Researcher: How does a nanobody hold a surface where greasy side chains lie among lysines and carboxylates, which are costly to strip of water? That is the problem at this site on a hydantoinase/oxoprolinase N-terminal domain-containing protein from Eurotiales.

The target sequence, possibly a single domain, is: MATTGRGIRVAIDRGGTFTDCIGNPGTGKLEDDIVIKLLSEDPENYDDAPLEGIRRLLSKFTGRNIRRGNR

The starting nanobody is: QVQLVESGGGLVQAGGSLRLSCAASGFASPRLHVWWYRQAPGKEREWVAAITASGSGTWYADSVKGRFTISRDNAKNTVYLQMNSLKPEDTAVYYCNVLARNGYPGSTEYWGQGTQVTVSA

Co-folded model of the target and the binder:
Amino acid sequence: MATTGRGIRVAIDRGGTFTDCIGNPGTGKLEDDIVIKLLSEDPENYDDAPLEGIRRLLSKFTGRNIRRGNR
Amino acid sequence: QVQLVESGGGLVQAGGSLRLSCAASGFASPRLHVWWYRQAPGKEREWVAAITASGSGTWYADSVKGRFTISRDNAKNTVYLQMNSLKPEDTAVYYCNVLARNGYPGSTEYWGQGTQVTVSA
């Protein structure tokens, strides 16, 4: 079954220093969770840590290319 | 310490088969979500297939659906990519990739050194 974002679940826990972005690819199993931890502020690389975390999780789960040229 | 090792690449004629392996060791988590990517000369790295840590979810790029199968053997901590009906356009270096926690801010991607697959006409 192809999943194009259906069933993907994301939770964001923004702290002062770090933002945790937790994604499940739709299996519902905790062991399949992926955690991406970002600096809450990293203006050279992104403006909004939660959005960047979601972008990274979706890129890994859907196989779509990450934006070119980012720094 | 941490290590991803791909193996099983080689030269094969079109229509042939190869089975790639990705063995992961030294990571804090015993089972990891594994991605296979490939990169042909002069081209961008392309996502090929993925399998969840549990093995219950698998996904494939459209270009390989029906020909490639990803699987894992939990007893051996090894992920496989069975490649059937190979075509010259499958020629590339194949990489396995994981995301792991290592005490750094942000998740760290780990990549193997790659295994060459060459499919001759």

Modeller: All the structures and binding effects here are computed, with no experiment behind them. At the start, the binder's CDR2 hydrogen bonds to target D32, and CDR3 runs along the target strand from V35 to K37. Binder W35, Y37, N97, L99 and E109 surround target K60. Each variant is built on, and compared with, the best design so far, which is the template.

Researcher: What happens with T52K in CDR2 and L99Y in CDR3?

Modeller: The variant ranks worse. In the template, T52 rests against target D32 and L99 against target K60. The variant has no reliable pose, so contacts cannot show which substitution is responsible.

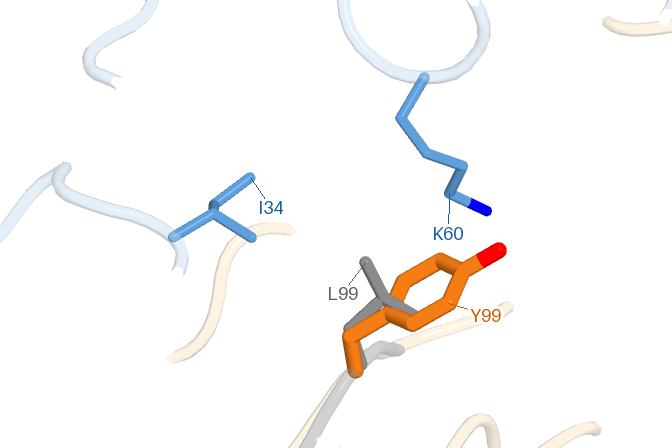
L99Y, overlaid on the earlier pose near target I34 and K60, with the old side chain gray, the new one orange and target residues blue. The close-ups each come from a single predicted structure, whose polar contacts are dashed; the text goes by what most predictions agree on, which may be fewer bonds.

Researcher: And S54R with G57M, both in CDR2?

Modeller: Predicted affinity decreases. S54 touches target E31 and hydrogen bonds to D32 through both backbone and side chain, while G57 grazes target T27. The new placement is uncertain, but long side chains may fit this close approach poorly.

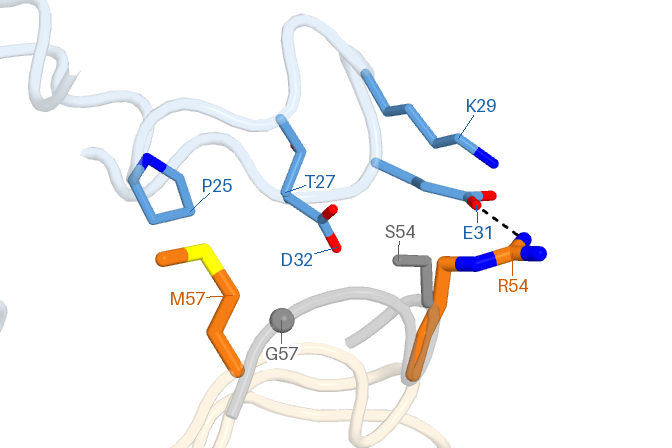
S54R and G57M beside target P25, T27, K29, E31 and D32.

Researcher: What does L99Y do alone?

Modeller: The modelled interface improves, and this becomes the template. Tyrosine keeps leucine's contact with target K60 and also reaches I36, plausibly because a broad ring can span both hydrocarbon surfaces. Elsewhere, binder W35 gains target F61, while binder P105 trades target F18 and L39 for a backbone hydrogen bond to K37. The result also points to T52K as the liability in the earlier pair.

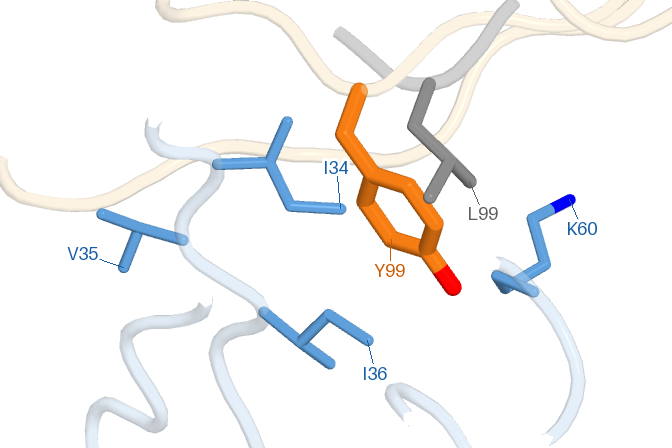
L99Y with target I34, V35, I36 and K60.

Researcher: How does P105G in CDR3 fare?

Modeller: It is expected to hurt. The backbone hydrogen bond to target K37 gives way to a faint contact, and binder S107 loses target V35. Glycine may loosen a loop that proline restrains, with nothing gained in return.

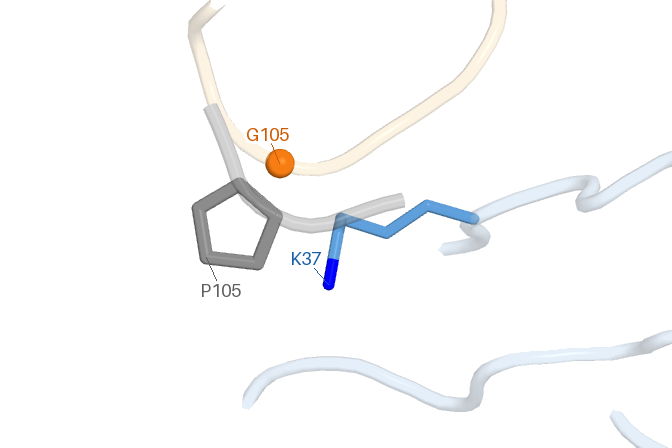
P105G next to target K37.

Researcher: What about W35R in CDR1?

Modeller: That ranks far worse. Tryptophan lies against target I34, K60 and F61 and hydrogen bonds to the K60 backbone. The arginine variant cannot be placed reliably; presumably it removes a hydrophobic cover while bringing positive charge close to a lysine.

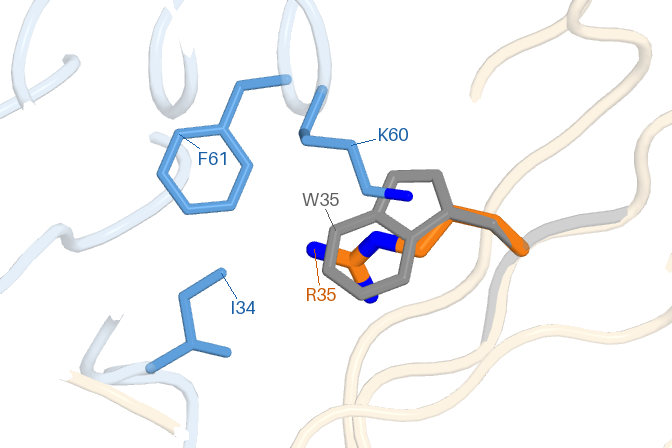
W35R overlaid on the earlier pose, with target I34, K60 and F61.

Researcher: And A53P in CDR2?

Modeller: It is computed to be unfavorable. Alanine's backbone hydrogen bonds to target D32, whereas proline, lacking an amide hydrogen, only leans against it. That loss may contribute, although binder H33 gains a bond to the D32 backbone and CDR3 also sheds contacts.

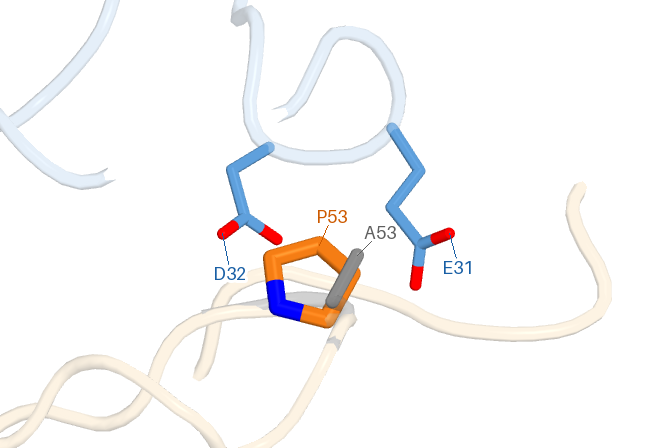
A53P beside target E31 and D32.

Researcher: What does Y99R do in CDR3?

Modeller: Predicted affinity decreases sharply. The ring spanning target I36 and K60 is gone, and no dependable pose emerges. Repulsion between arginine and that lysine is a reasonable guess.

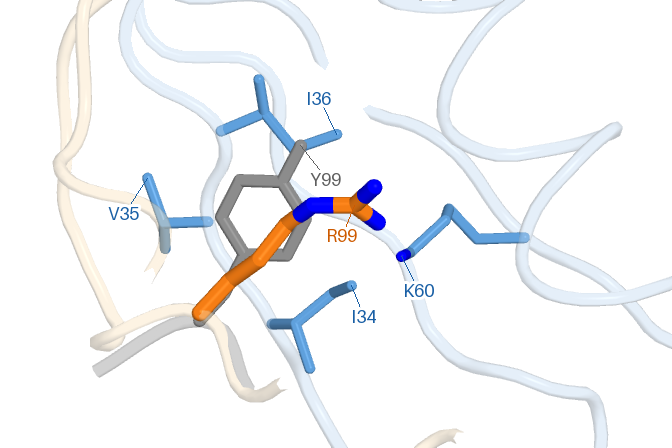
Y99R overlaid on the earlier pose, with target I34, V35, I36 and K60.

Researcher: How about S56R in CDR2?

Modeller: The modelled interface deteriorates greatly. Serine only skims target T27, K29 and D32. The variant's pose is unresolved, but arginine may be too bulky here, or repelled by K29 despite the nearby aspartate.

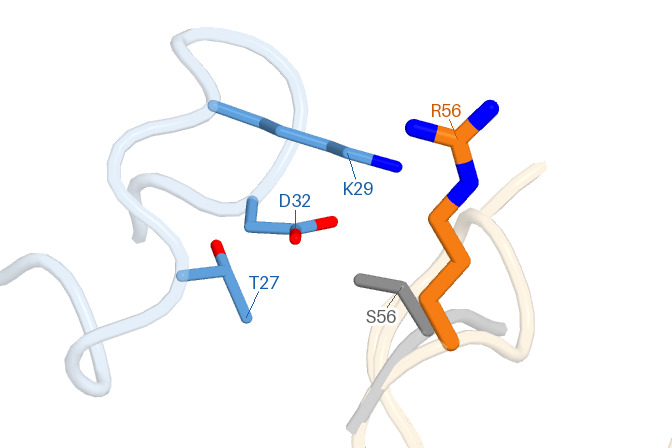
S56R overlaid on the earlier pose, with target T27, K29 and D32.

Researcher: Suppose CDR3 takes P105G and G106Y together?

Modeller: The pair ranks worse, so the template still carries only L99Y. Y106 settles against target F18 and L39, where glycine offers no side chain, but position 105 loses its hydrogen bond to target K37. Across the interface, binder H33 and T52 gain bonds to target D32, while H33 loses target P25, and both H33 and W35 lose target F61. Those hydrophobic losses may outweigh the gains.

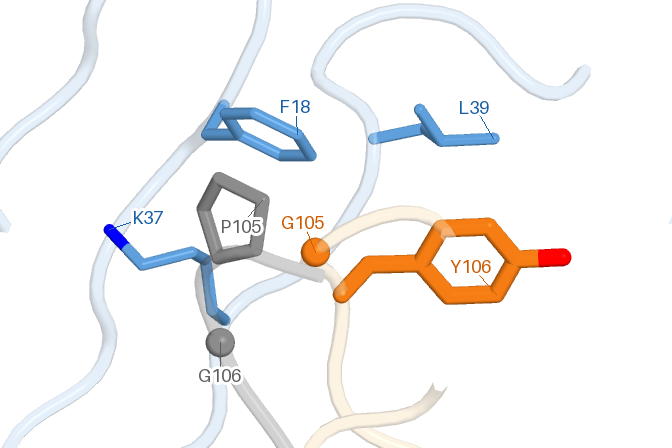
G106Y and P105G near target F18, K37 and L39, with the old binder overlaid on the new pose.

Researcher: What comes of A50Y with S56A in CDR2?

Modeller: Predicted affinity increases, and both enter the template. A50 has no steady partner, whereas tyrosine reaches target P25 and F61, apparently taking over F61 from binder H33 and W35. A56 sits against target K29, and binder H33 and T52 gain hydrogen bonds to target D32. A ring suits that nonpolar patch, but this variant cannot divide the credit between the substitutions.

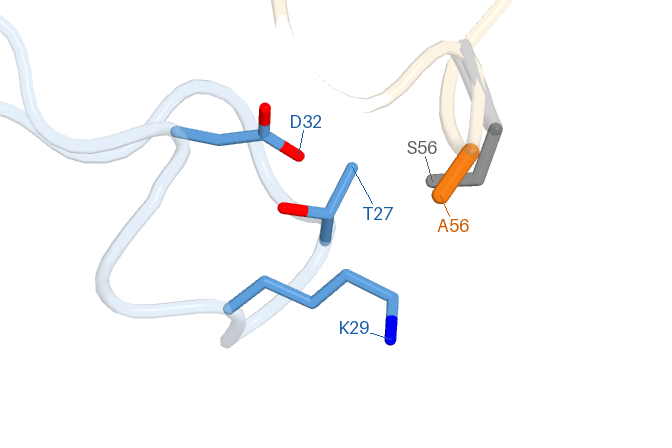
S56A with target T27, K29 and D32.

Researcher: And P105G with G106Y on this template?

Modeller: Here the pair is computed to be favorable, and it is carried forward. Y106 takes over target F18 and L39 from P105. Binder S107 gains contact with target I36 and a backbone-to-backbone hydrogen bond with K37, which binder R101 now touches too. The same substitutions thus give opposite outcomes on different templates, perhaps because Y50 now covers target P25 and F61, where the earlier variant loses contact.

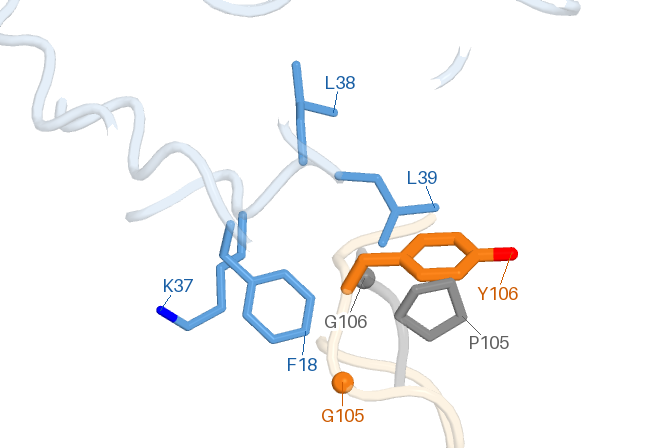
G106Y and P105G with target F18, K37, L38 and L39.

Researcher: What about Y50F and S54K in CDR2?

Modeller: They are expected to hurt badly. Phenylalanine drops the hydroxyl from the ring facing target P25 and F61, and lysine removes the serine hydroxyl that bonds to target D32. With no trustworthy pose, either could be responsible, though both variants with a long cation at 54 lose ground.

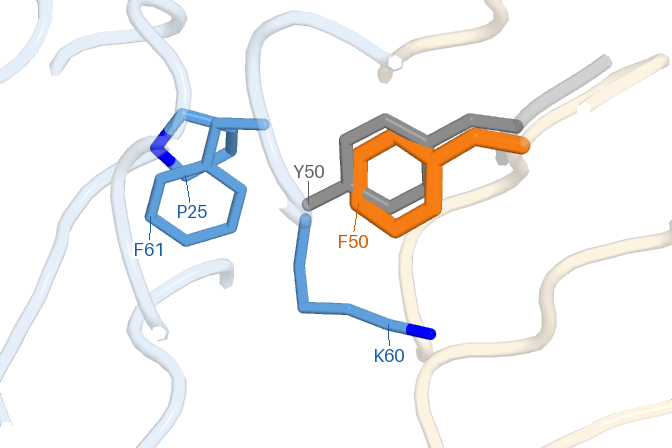
Y50F near target P25, K60 and F61.

Researcher: How do Y104Q and S107H in CDR3 compare?

Modeller: The ranking is about level, and the template stays. Position 104 gives up only a glancing contact with target F18. Residue 107 moves its hydrogen bonds along the target strand from K37 to V35, while binder Y106 leaves target F18 and L39 for V35. One way of pairing with the strand seems to replace another.

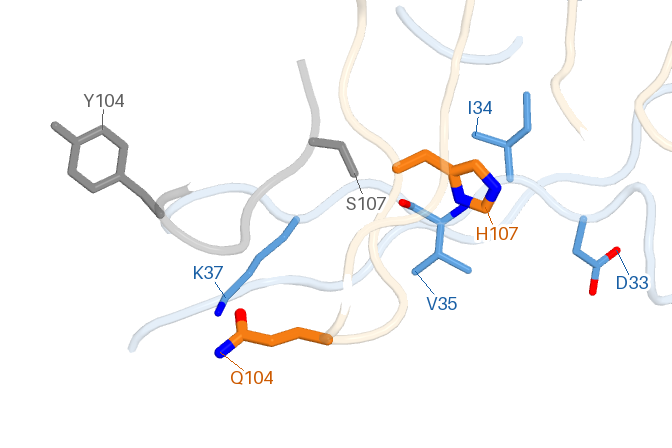
S107H and Y104Q near target D33, I34, V35 and K37, with the old binder overlaid on the new pose.

Researcher: And S107N by itself?

Modeller: Predicted affinity is essentially unchanged, so serine remains. Like histidine, asparagine touches target I34 and bonds to the V35 backbone in place of K37. Binder Y106 again loses target F18 and L39, possibly offset by binder W35 and Y99 gaining target I34.

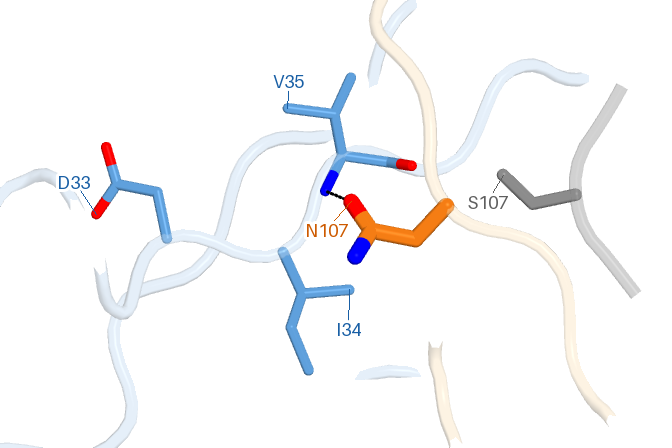
S107N near target D33, I34 and V35, with the old binder overlaid on the new pose.

Researcher: What does the CDR2 reversion Y50A do?

Modeller: It ranks far worse. Alanine cannot reach target P25 or F61, and a new contact between binder W35 and target I34 evidently does not compensate. This isolates Y50 as a major contributor in this template, probably by covering that hydrophobic patch.

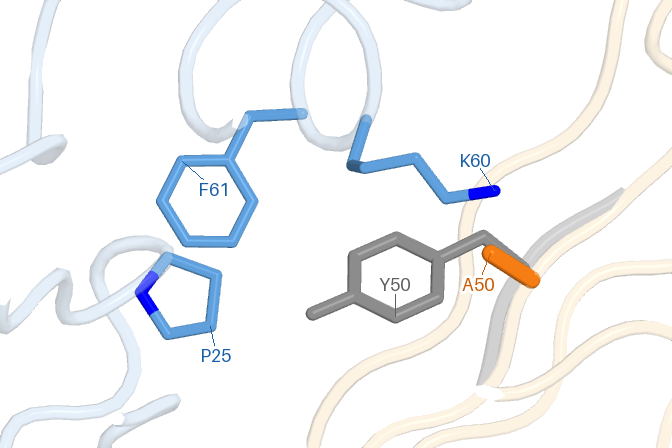
Y50A with target P25, K60 and F61.

Researcher: What about A53P in CDR2 with Y99A in CDR3?

Modeller: The pair is computed to be roughly neutral and is not kept. Proline loses the backbone bond to target D32, and alanine gives up target I36 and K60. The binder repositions, with its H33 and W47 bonding to the target backbone at D33 and K60. Given the earlier results at both positions, the contacts do not really explain this tolerance.

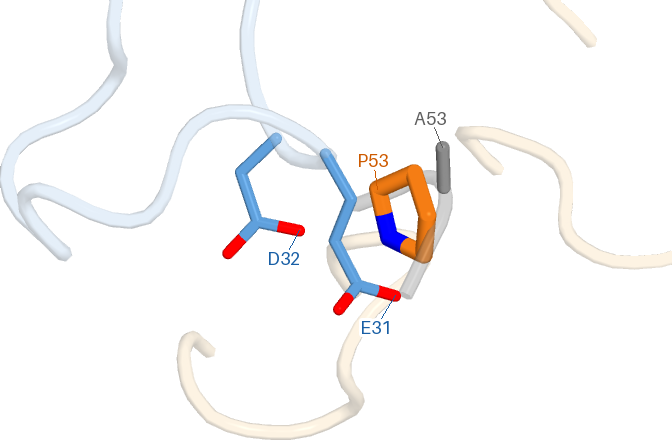
A53P with target E31 and D32.

Researcher: And Y106F with S107G in CDR3?

Modeller: The modelled interface deteriorates. F106 keeps target F18 but exchanges L39 for K37. G107 loses serine's contacts with target I36 and K37, including the backbone pairing, and binder Y99 slips off target K60. A looser hold on the strand could explain it, though neither substitution is isolated.

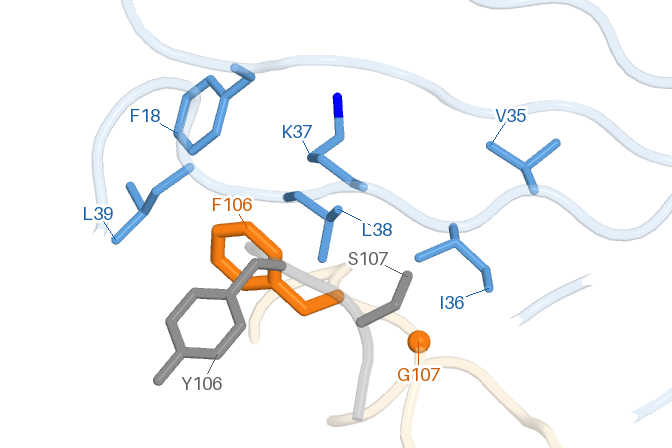
Y106F and S107G with target F18 and the strand from V35 to L39.

Researcher: What if Y106F comes with A56P in CDR2?

Modeller: That combination is expected to hurt. The binder shifts, F106 meets target V35 and K37 instead of F18 and L39, and P56 only brushes target K29. Binder T52 also loses its bond to target D32. Both phenylalanine variants rank below the template, but each has another substitution that could be the cause.

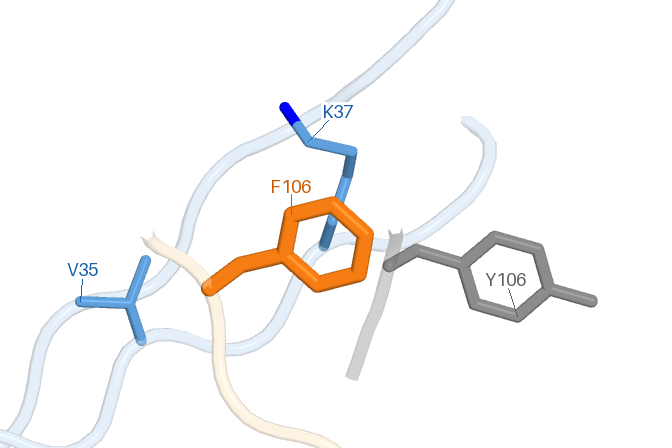
Y106F near target V35 and K37, with the old binder overlaid on the new pose.

Researcher: How does G57Y in CDR2 fare?

Modeller: Predicted affinity decreases. Tyrosine lies against target G26 and T27, where glycine hardly makes contact, but binder T52 loses its hydrogen bond to target D32. The added bulk may disturb the loop's fit, which would agree with the variant containing G57M.

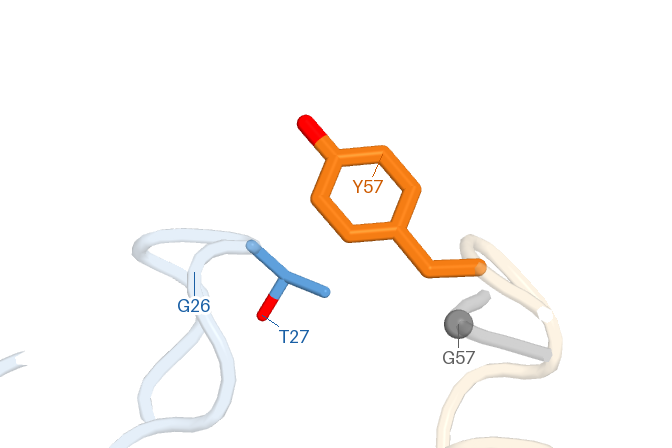
G57Y beside target G26 and T27.

Researcher: Which design ranks best overall?

Modeller: The one carrying A50Y, S56A, L99Y, P105G and G106Y. It ranks far better than the start, and its interface is predicted with confidence.

Its sequence is: QVQLVESGGGLVQAGGSLRLSCAASGFASPRLHVWWYRQAPGKEREWVAYITASGAGTWYADSVKGRFTISRDNAKNTVYLQMNSLKPEDTAVYYCNVYARNGYGYSTEYWGQGTQVTVSA

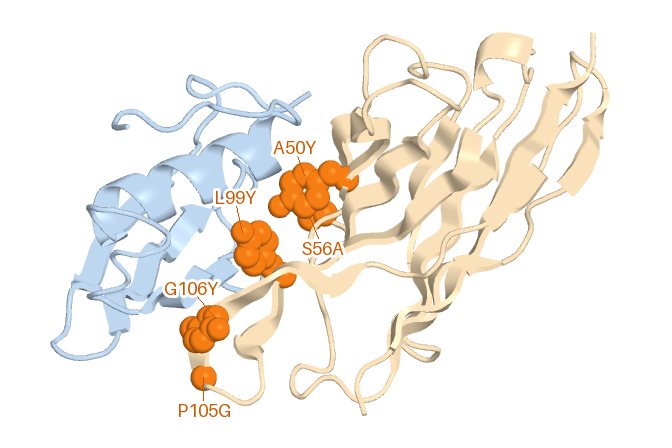
The whole final complex, with the target pale blue, the binder pale orange and side chains that differ from the start as orange spheres.

Researcher: So what does this target want from a binder?

Modeller: The predictions favor aromatic side chains over its hydrophobic surfaces. The clearest cases are binder Y50 on target P25 and F61, and binder W35 against target K60. At 99, tyrosine outranks leucine beside target I36 and K60, although alanine is tolerated alongside A53P. Binder Y106, paired with G105, covers target F18 and L39, but is favored only once Y50 and A56 are present.

Polar contacts complete the modelled interface. Binder Y37 and N97 hydrogen bond to target K60, and E109 forms a salt bridge with it. Binder H33 and the small CDR2 residues T52, A53 and S54 hold target D32. Position 107 pairs with the target strand, where serine, asparagine or, alongside Y104Q, histidine serve about equally.

The predictions disfavor arginine at binder positions 35, 56 and 99, all near target lysines, and variants with long cations at 52 or 54 also rank worse despite the acidic neighbors. They favor keeping CDR2 compact from 52 to 57, with its hydrogen bonds to target D32 intact.